The target was ribosome-binding factor A from an unclassified Candidatus Omnitrophota bacterium.

Target sequence: MSRLERVAQQLKREISKILLSEVQDPRIGFLTVTNVKVSPDLRVAKVYYTILGDEKLRESTQEGLESATRYIRRLVAHRMKIKFIPEIRFYFDSELTRRLKVDKILDELRDETMEFDKEEDSSEQ

Starting nanobody (numbered sequentially, not by an antibody scheme): QVQLVESGGGLVQAGGSLRLSCAASGALSSVAVVTWFRQAPGKEREFVAAVLTKKPVTTYLPSVKGRFTISRDNAKNTVYLQMSSLKPEDTAVYYCGGQVLFTGFKPENYDYWGQGTQVTVSS

In silico complex, binder last:
Amino acid sequence: MSRLERVAQQLKREISKILLSEVQDPRIGFLTVTNVKVSPDLRVAKVYYTILGDEKLRESTQEGLESATRYIRRLVAHRMKIKFIPEIRFYFDSELTRRLKVDKILDELRDETMEFDKEEDSSEQ
Amino acid sequence: QVQLVESGGGLVQAGGSLRLSCAASGALSSVAVVTWFRQAPGKEREFVAAVLTKKPVTTYLPSVKGRFTISRDNAKNTVYLQMSSLKPEDTAVYYCGGQVLFTGFKPENYDYWGQGTQVTVSS
Repeated sequence: MSRLERVAQQLKREISKILLSEVQDPRIGFLTVTNVKVSPDLRVAKVYYTILGDEKLRESTQEGLESATRYIRRLVAHRMKIKFIPEIRFYFDSELTRRLKVDKILDELRDETMEFDKEEDSSEQ
Repeated sequence: QVQLVESGGGLVQAGGSLRLSCAASGALSSVAVVTWFRQAPGKEREFVAAVLTKKPVTTYLPSVKGRFTISRDNAKNTVYLQMSSLKPEDTAVYYCGGQVLFTGFKPENYDYWGQGTQVTVSS
């Protein structure tokens, strides 16, 4: 496995963990990182992701990811113990989303005017 | 590793309320998402509601939105499903499922399952 492939796999693992547990922005919810591609010079990491929902949710998620990019980059640097941290750029992975649109849960979400419900029961109990 | 145990099911009249509990024997932090499914006789397991274990994001099946609320209590390692305005169509065995890493809402995506709790709504 090449150095680029090892870095990309480690980034995928760490960014996935960070997005689900360390970034509190509610616009970043049920999101899956599908792939990470690192440029040969290690200056840029392209992070591809999917979500379940319509274009409004996609745009909101992208805004949340862009707002959190600097924080994510800092956490990645700390966890991977690297001196040079690639610039992180998030891209929506439309091909995987297309495959998932026939999923029964996804079809029900789309057909019934449902959005991802970002309401939070944090006051709770 | 992690065992999930549902409780709180029972018989209730239409319009009534129940609160289901999904207690984890290990830390909830060892899974990324906890989800309630239900299964009526002769039907496939149906997604009901999900919550992320480490941040306050939830989602619901459209037919239960506004009637059901999913929540978590990290101190008790427990996820709840508060059900209100119950209808006979809500009658099912309710299952709690967990995924270590989130990959989707199909039953095949889940790593851990409870044994289920019966909810019966009479007219």

All structures and binding effects described here were computed, and none was measured.

The first mutant carried L52I in CDR2, where the leucine lay against target G29 and F30. For this binder, L52I was predicted to help binding, and the mutant became the incumbent. The isoleucine kept both contacts and added target L20, while the pose shifted and binder V57 left target G29. Branching closer to the backbone probably let a side chain of the same size fit this nonpolar patch better.

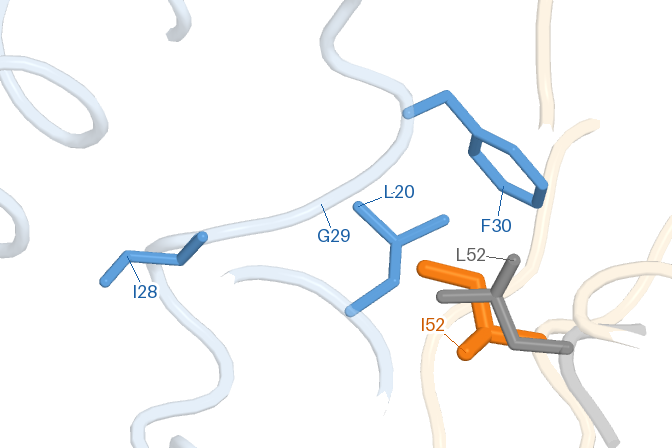
L52I beside target L20, I28, G29 and F30, with the old side chain in gray, the new one in orange and target residues in blue. The close-ups each come from a single predicted structure, whose polar contacts are dashed; some don't hold up in repeat predictions, and the text doesn't count them.

The next mutant combined V33W in CDR1 with T103H in CDR3. The valine rested on target F30, and the threonine only grazed target T32. Here the pair sharply lowered predicted binding and was discarded. The mutant could not be placed on the target with confidence. Tryptophan may have been too bulky for the space beside F30, but its effect could not be separated from that of the histidine.

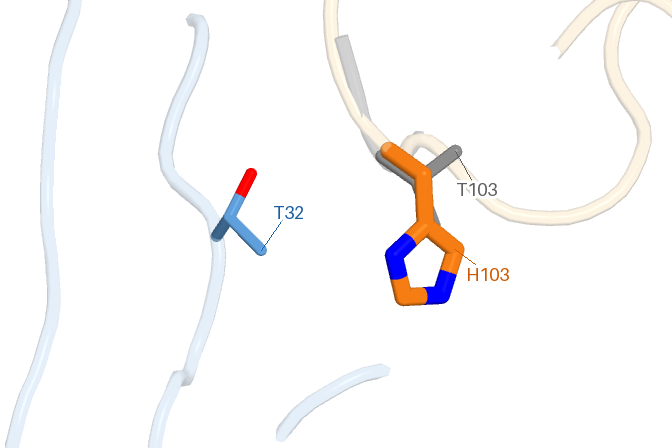
T103H near target T32, with the mutant laid onto the earlier design's pose.

A32G removed a CDR1 methyl group from a residue that scarcely reached target L20. The mutant's modelled grip on the target was tighter than before, making it the incumbent. The glycine remained just as marginal to L20, while binder V57 regained target G29 and binder K55 gave up a contact with L20. These small changes did not explain the gain, though glycine's backbone freedom may have let the loop settle more comfortably.

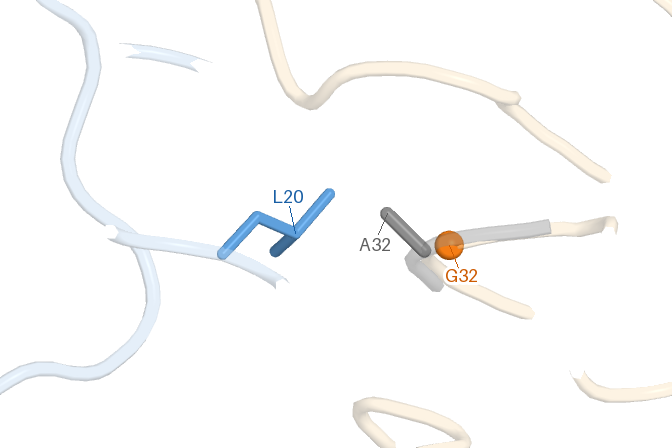
A32G beside target L20.

G32D was then paired with K55R in CDR2. The glycine had little contact with target L20, whereas the lysine hydrogen-bonded to the backbone of target L19, V23 and I28. In the prediction, the pair appeared highly detrimental to binding, and the incumbent stayed. The aspartate pressed against L20, and the arginine bonded to the backbone of target L20, V23, D25 and I28 and touched S21. The pose shifted, parting binder I52 from target G29 and binder V57 from target P26. Either a charge against a leucine or the broader arginine tip could have been responsible.

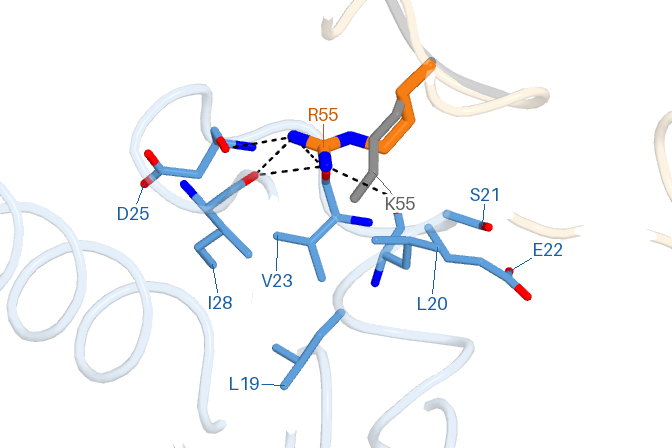
K55R among target L19, L20, S21, E22, V23, D25 and I28, with the old binder laid onto the new pose.

F102L replaced a CDR3 ring that sat against target F30 and L31. The mutant's predicted affinity was lower than the incumbent's, so it was set aside. Leucine reached the same two residues, although binder V57 lost target P26. A smaller aliphatic side chain presumably covered this surface less fully than a flat aromatic ring.

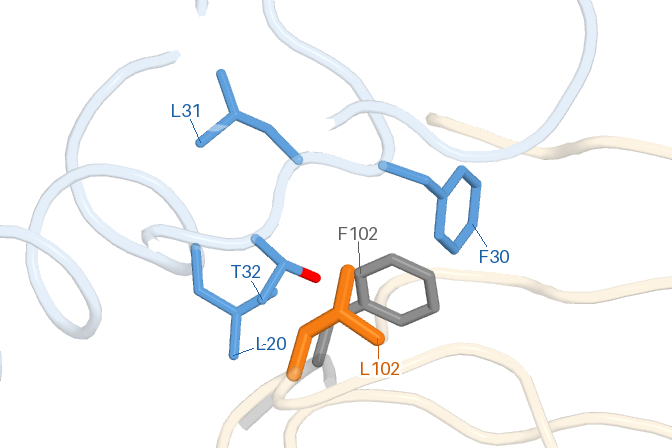
F102L with target L20, F30, L31 and T32.

V57E altered a CDR2 valine that touched target P26, G29 and F30. For this binder, V57E was expected to hinder binding and was not kept. The glutamate held on to G29 and F30 but lost P26. These neighbors offered no positive charge, so the carboxylate probably gave up some hydration for little in return.

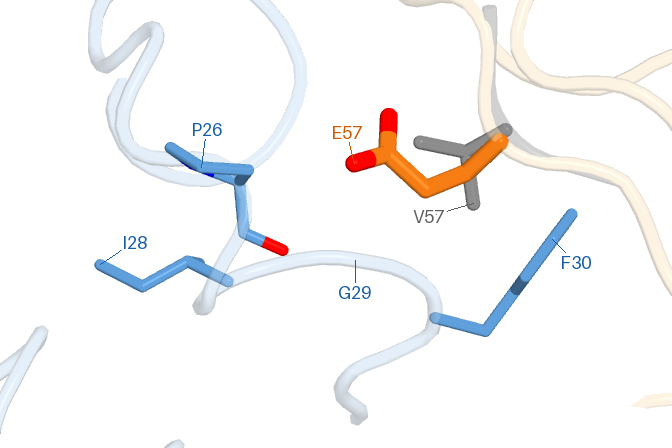
V57E with target P26, I28, G29 and F30, the old binder laid onto the new pose.

T58S in CDR2 and T103N in CDR3 changed two threonines on the fringe of the interface, which brushed target F30 and T32, respectively. Here the pair raised computed binding, and both substitutions passed into a new incumbent. The serine and asparagine stayed equally peripheral, and binder V57 lost its contact with target G29. The contacts gave no clear reason for the improvement, and neither substitution could be credited alone.

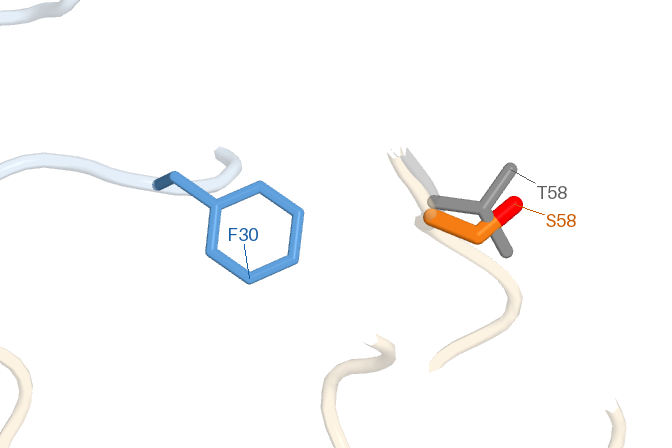
T58S near target F30.

K55N shortened the binder lysine that bonded to the backbone of target L19, V23 and I28 and lay along Q24. The mutant's predicted grip was far looser than before, and the lysine was retained. Asparagine bonded to the backbone of target V23 and D25 and touched Q24 and D25, but no longer bonded to L19 or I28. A short, neutral amide apparently could not replace a long side chain whose charged tip can engage several carbonyl oxygens at once.

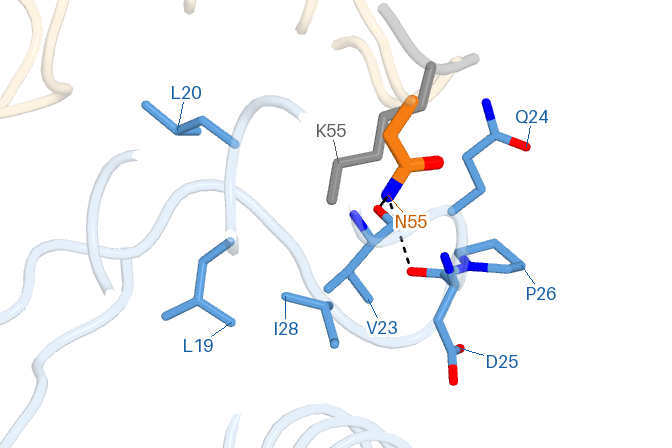
K55N among target L19, L20, V23, Q24, D25, P26 and I28.

F102Y added a hydroxyl to the binder ring lying on target F30 and L31. The substitution appeared inconsequential for predicted binding, and the incumbent kept its phenylalanine. Tyrosine preserved both contacts and also reached target L20. Set beside the leucine mutant, this suggested that the aromatic ring was what mattered, and that the hydroxyl was simply tolerated.

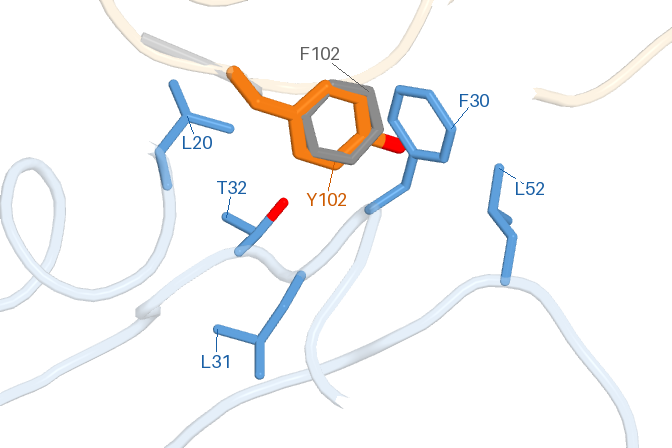
F102Y with target L20, F30, L31, T32 and L52.

F105Y made the same chemical change to another CDR3 ring, which rested on F30 and L52 of the target. The mutant's computed affinity was much lower than the incumbent's, and it was dropped. Tyrosine touched the same two residues, so the contacts alone did not account for the loss. Its hydroxyl may have been crowded, or shielded from water without a bonding partner.

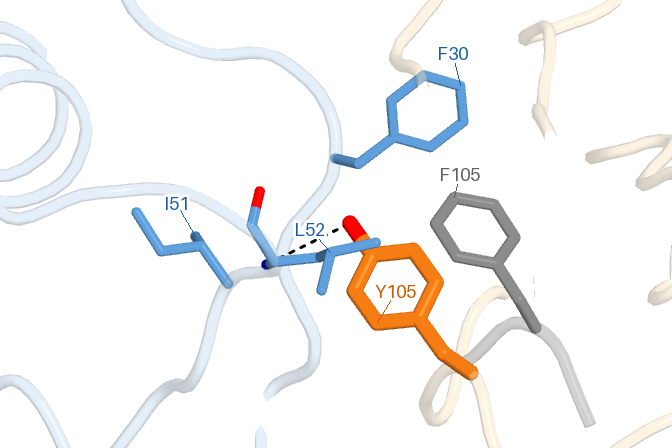
F105Y with target F30, I51 and L52.

V33T was combined with I52L. In the incumbent, both binder residues touched target L20 and F30, and the isoleucine also met G29. For this binder, the pair was predicted to hinder binding severely and was not adopted. Both positions lost L20 but kept their other contacts, the pose shifted, and binder V57 picked up target G29. Threonine's added polarity and leucine's different shape may each have loosened the packing around L20.

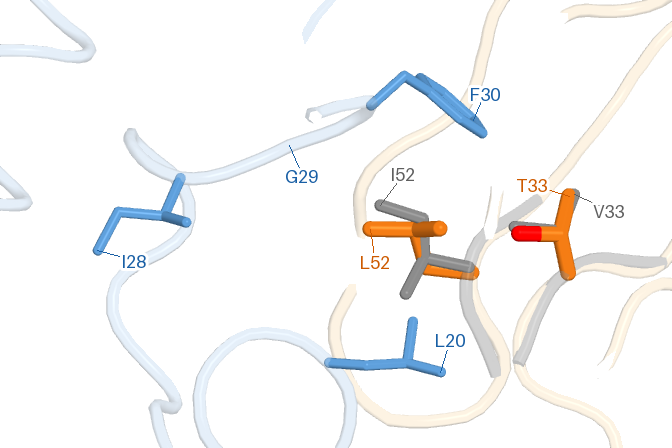
I52L and V33T with target L20, I28, G29 and F30, the old binder laid onto the new pose.

I52N put an amide in place of the binder isoleucine that spanned target L20, G29 and F30. Here I52N greatly lowered modelled binding, leaving the incumbent unchanged. The asparagine hydrogen-bonded to the L20 backbone and still touched F30, but lost G29. Binder K54 gained a hydrogen bond to target S21, and binder V57 traded target P26 for G29. The new hydrogen bonds seemingly could not repay the loss of nonpolar packing.

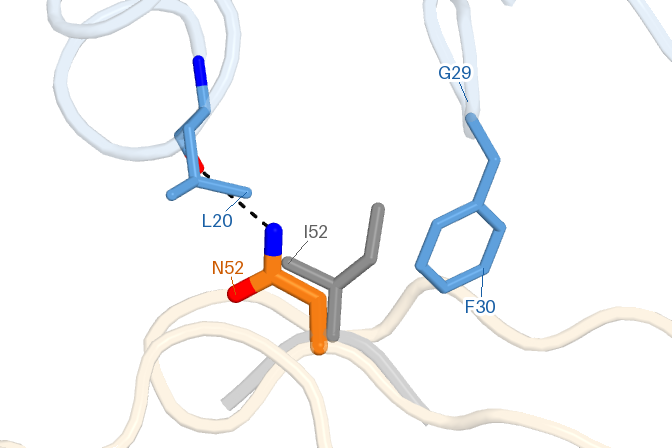
I52N with target L20, G29 and F30.

A50Q enlarged a small CDR2 residue that sat directly against target F30. The mutant's grip was predicted to be much looser than before, and the alanine stayed. No reliable binding arrangement emerged, so the glutamine's contacts were unknown. Most likely, the alanine left room for the F30 ring that a longer, polar side chain would have occupied.

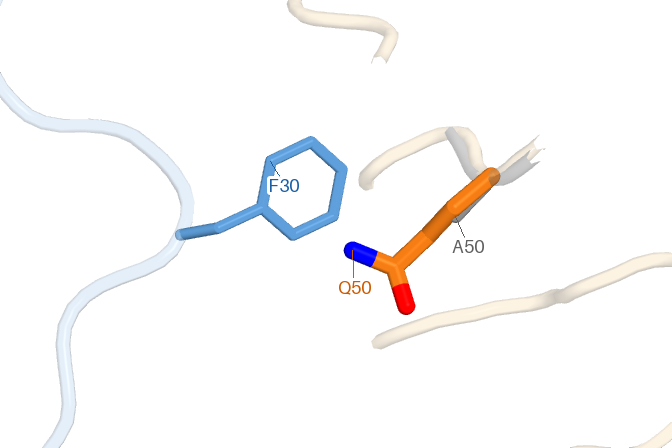
A50Q near target F30, with the mutant laid onto the earlier design's pose.

I52L was next paired with K54G, also in CDR2. The isoleucine touched target L20, G29 and F30, and the lysine leaned on target S21. Together the substitutions appeared inconsequential for computed binding, so neither was carried forward. The leucine again missed L20, the glycine only skimmed target S21 and Q24, and binder F102 gained a contact with the target's L52. The K54 side chain thus seemed dispensable in this setting. Glycine may even have offset a cost of the leucine, although K54G was not tested alone.

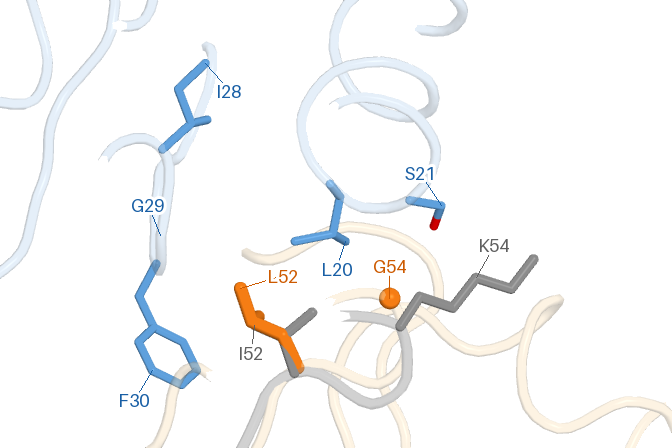
I52L and K54G with target L20, S21, I28, G29 and F30.

F102T exchanged the binder ring on target F30 and L31 for a small polar side chain. The mutant's expected affinity fell far below the incumbent's, and it was rejected. Threonine still touched F30, but a hydrogen bond to the L31 backbone replaced the packing against that residue. The order at this position, with the two aromatics ahead of leucine and threonine last, pointed to a need for a broad nonpolar face.

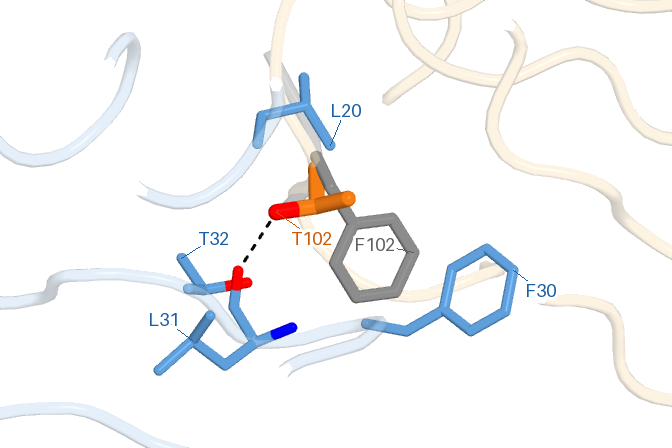
F102T with target L20, F30, L31 and T32, the old binder laid onto the new pose.

K54T and K55I replaced the neighboring CDR2 lysines. The first touched target S21, and the second lay along target Q24 and bonded to the backbone of L19, V23 and I28. For this binder, the pair was computed to hinder binding greatly, and the incumbent stood. The prediction did not settle on a trustworthy pose. K55I was the likelier cause, since isoleucine's side chain cannot form hydrogen bonds and K54 had already been removed once without a net loss, but the two were not separated.

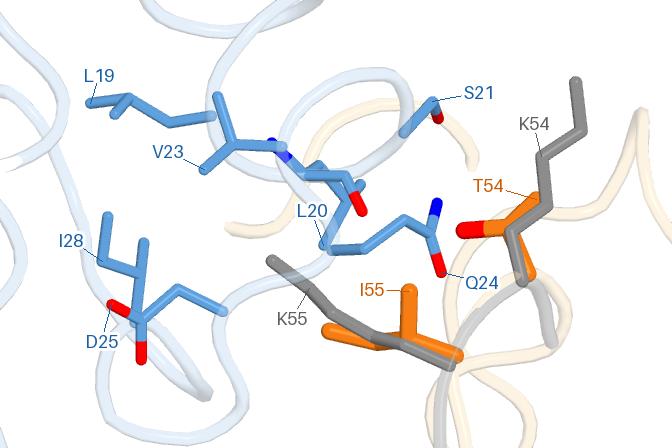
K55I and K54T near target L19, L20, S21, V23, Q24, D25 and I28, with the mutant laid onto the earlier design's pose.

G32A and I52L restored two of the binder's starting residues. The glycine hardly met target L20, while the isoleucine contacted L20, G29 and F30. Here the pair lowered predicted binding steeply and was not retained. The alanine now pressed on L20, whereas the leucine lost it and kept G29 and F30. The result agreed with the separate gains from A32G and L52I, and suggested that L20 was better met from position 52 than from position 32.

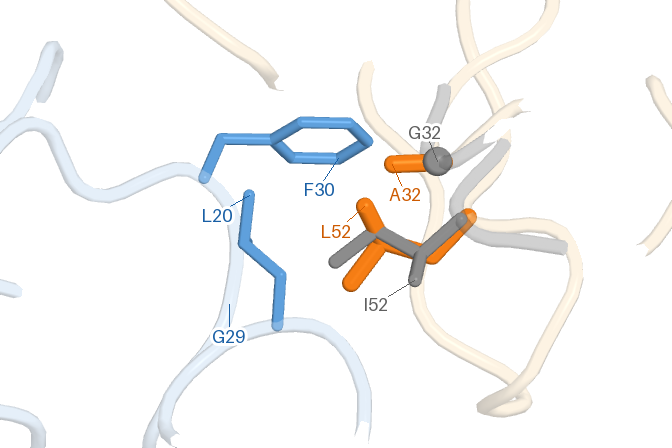
I52L and G32A with target L20, G29 and F30.

V51F enlarged a CDR2 residue that made only glancing contact with target F30. The mutant's modelled grip was looser than before, so the valine remained. The new ring came no more into contact with F30, and binder F105 lost the target's L52. The effect was probably indirect, with the extra bulk disturbing the nanobody's own packing.

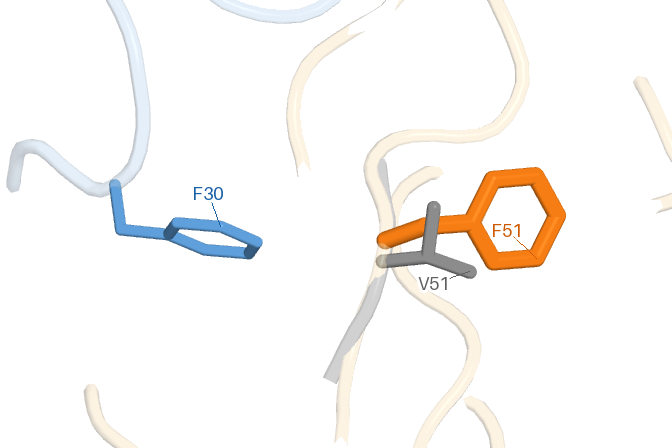
V51F near target F30.

The best design overall was the incumbent carrying A32G, L52I, T58S and T103N. It was predicted to bind far better than the starting nanobody, although its modelled interface was only moderately certain.

Final sequence: QVQLVESGGGLVQAGGSLRLSCAASGALSSVGVVTWFRQAPGKEREFVAAVITKKPVSTYLPSVKGRFTISRDNAKNTVYLQMSSLKPEDTAVYYCGGQVLFNGFKPENYDYWGQGTQVTVSS

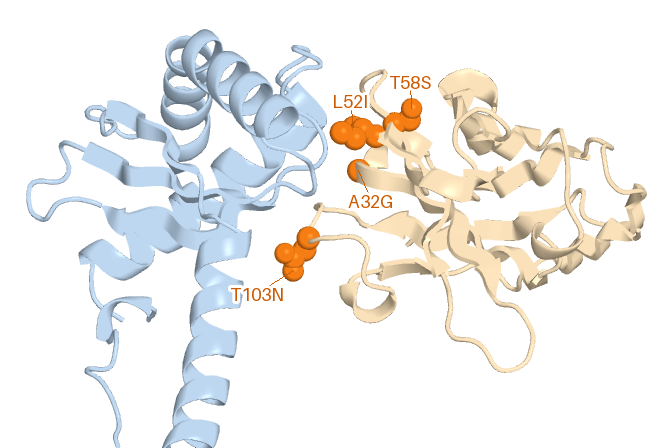
The whole final complex, with the target in pale blue, the binder in pale orange and the side chains that differ from the start as orange spheres.

Taken together, the predictions favored a close-fitting, largely nonpolar cradle around target F30, formed by binder V33, A50, I52, V57, T59, F102 and F105. They favored a small residue at 50, isoleucine at 52 to reach target L20, and uncharged valine at 57 beside target P26. Position 102 accepted either phenylalanine or tyrosine, whereas 105 preferred phenylalanine. Valine at 33 was replaced only in double mutants, both of which fared badly. The main polar anchor was binder K55, whose long, charged side chain bonded to the backbone of target L19, V23 and I28. At the margins, glycine was preferred at 32, serine at 58 and asparagine at 103 were favored as a pair, and K54 seemed less important.

The predictions disfavored added bulk at 50 or 51, any of the tested replacements for K55, and polar groups in place of the nonpolar packing around F30, even where those groups made new hydrogen bonds.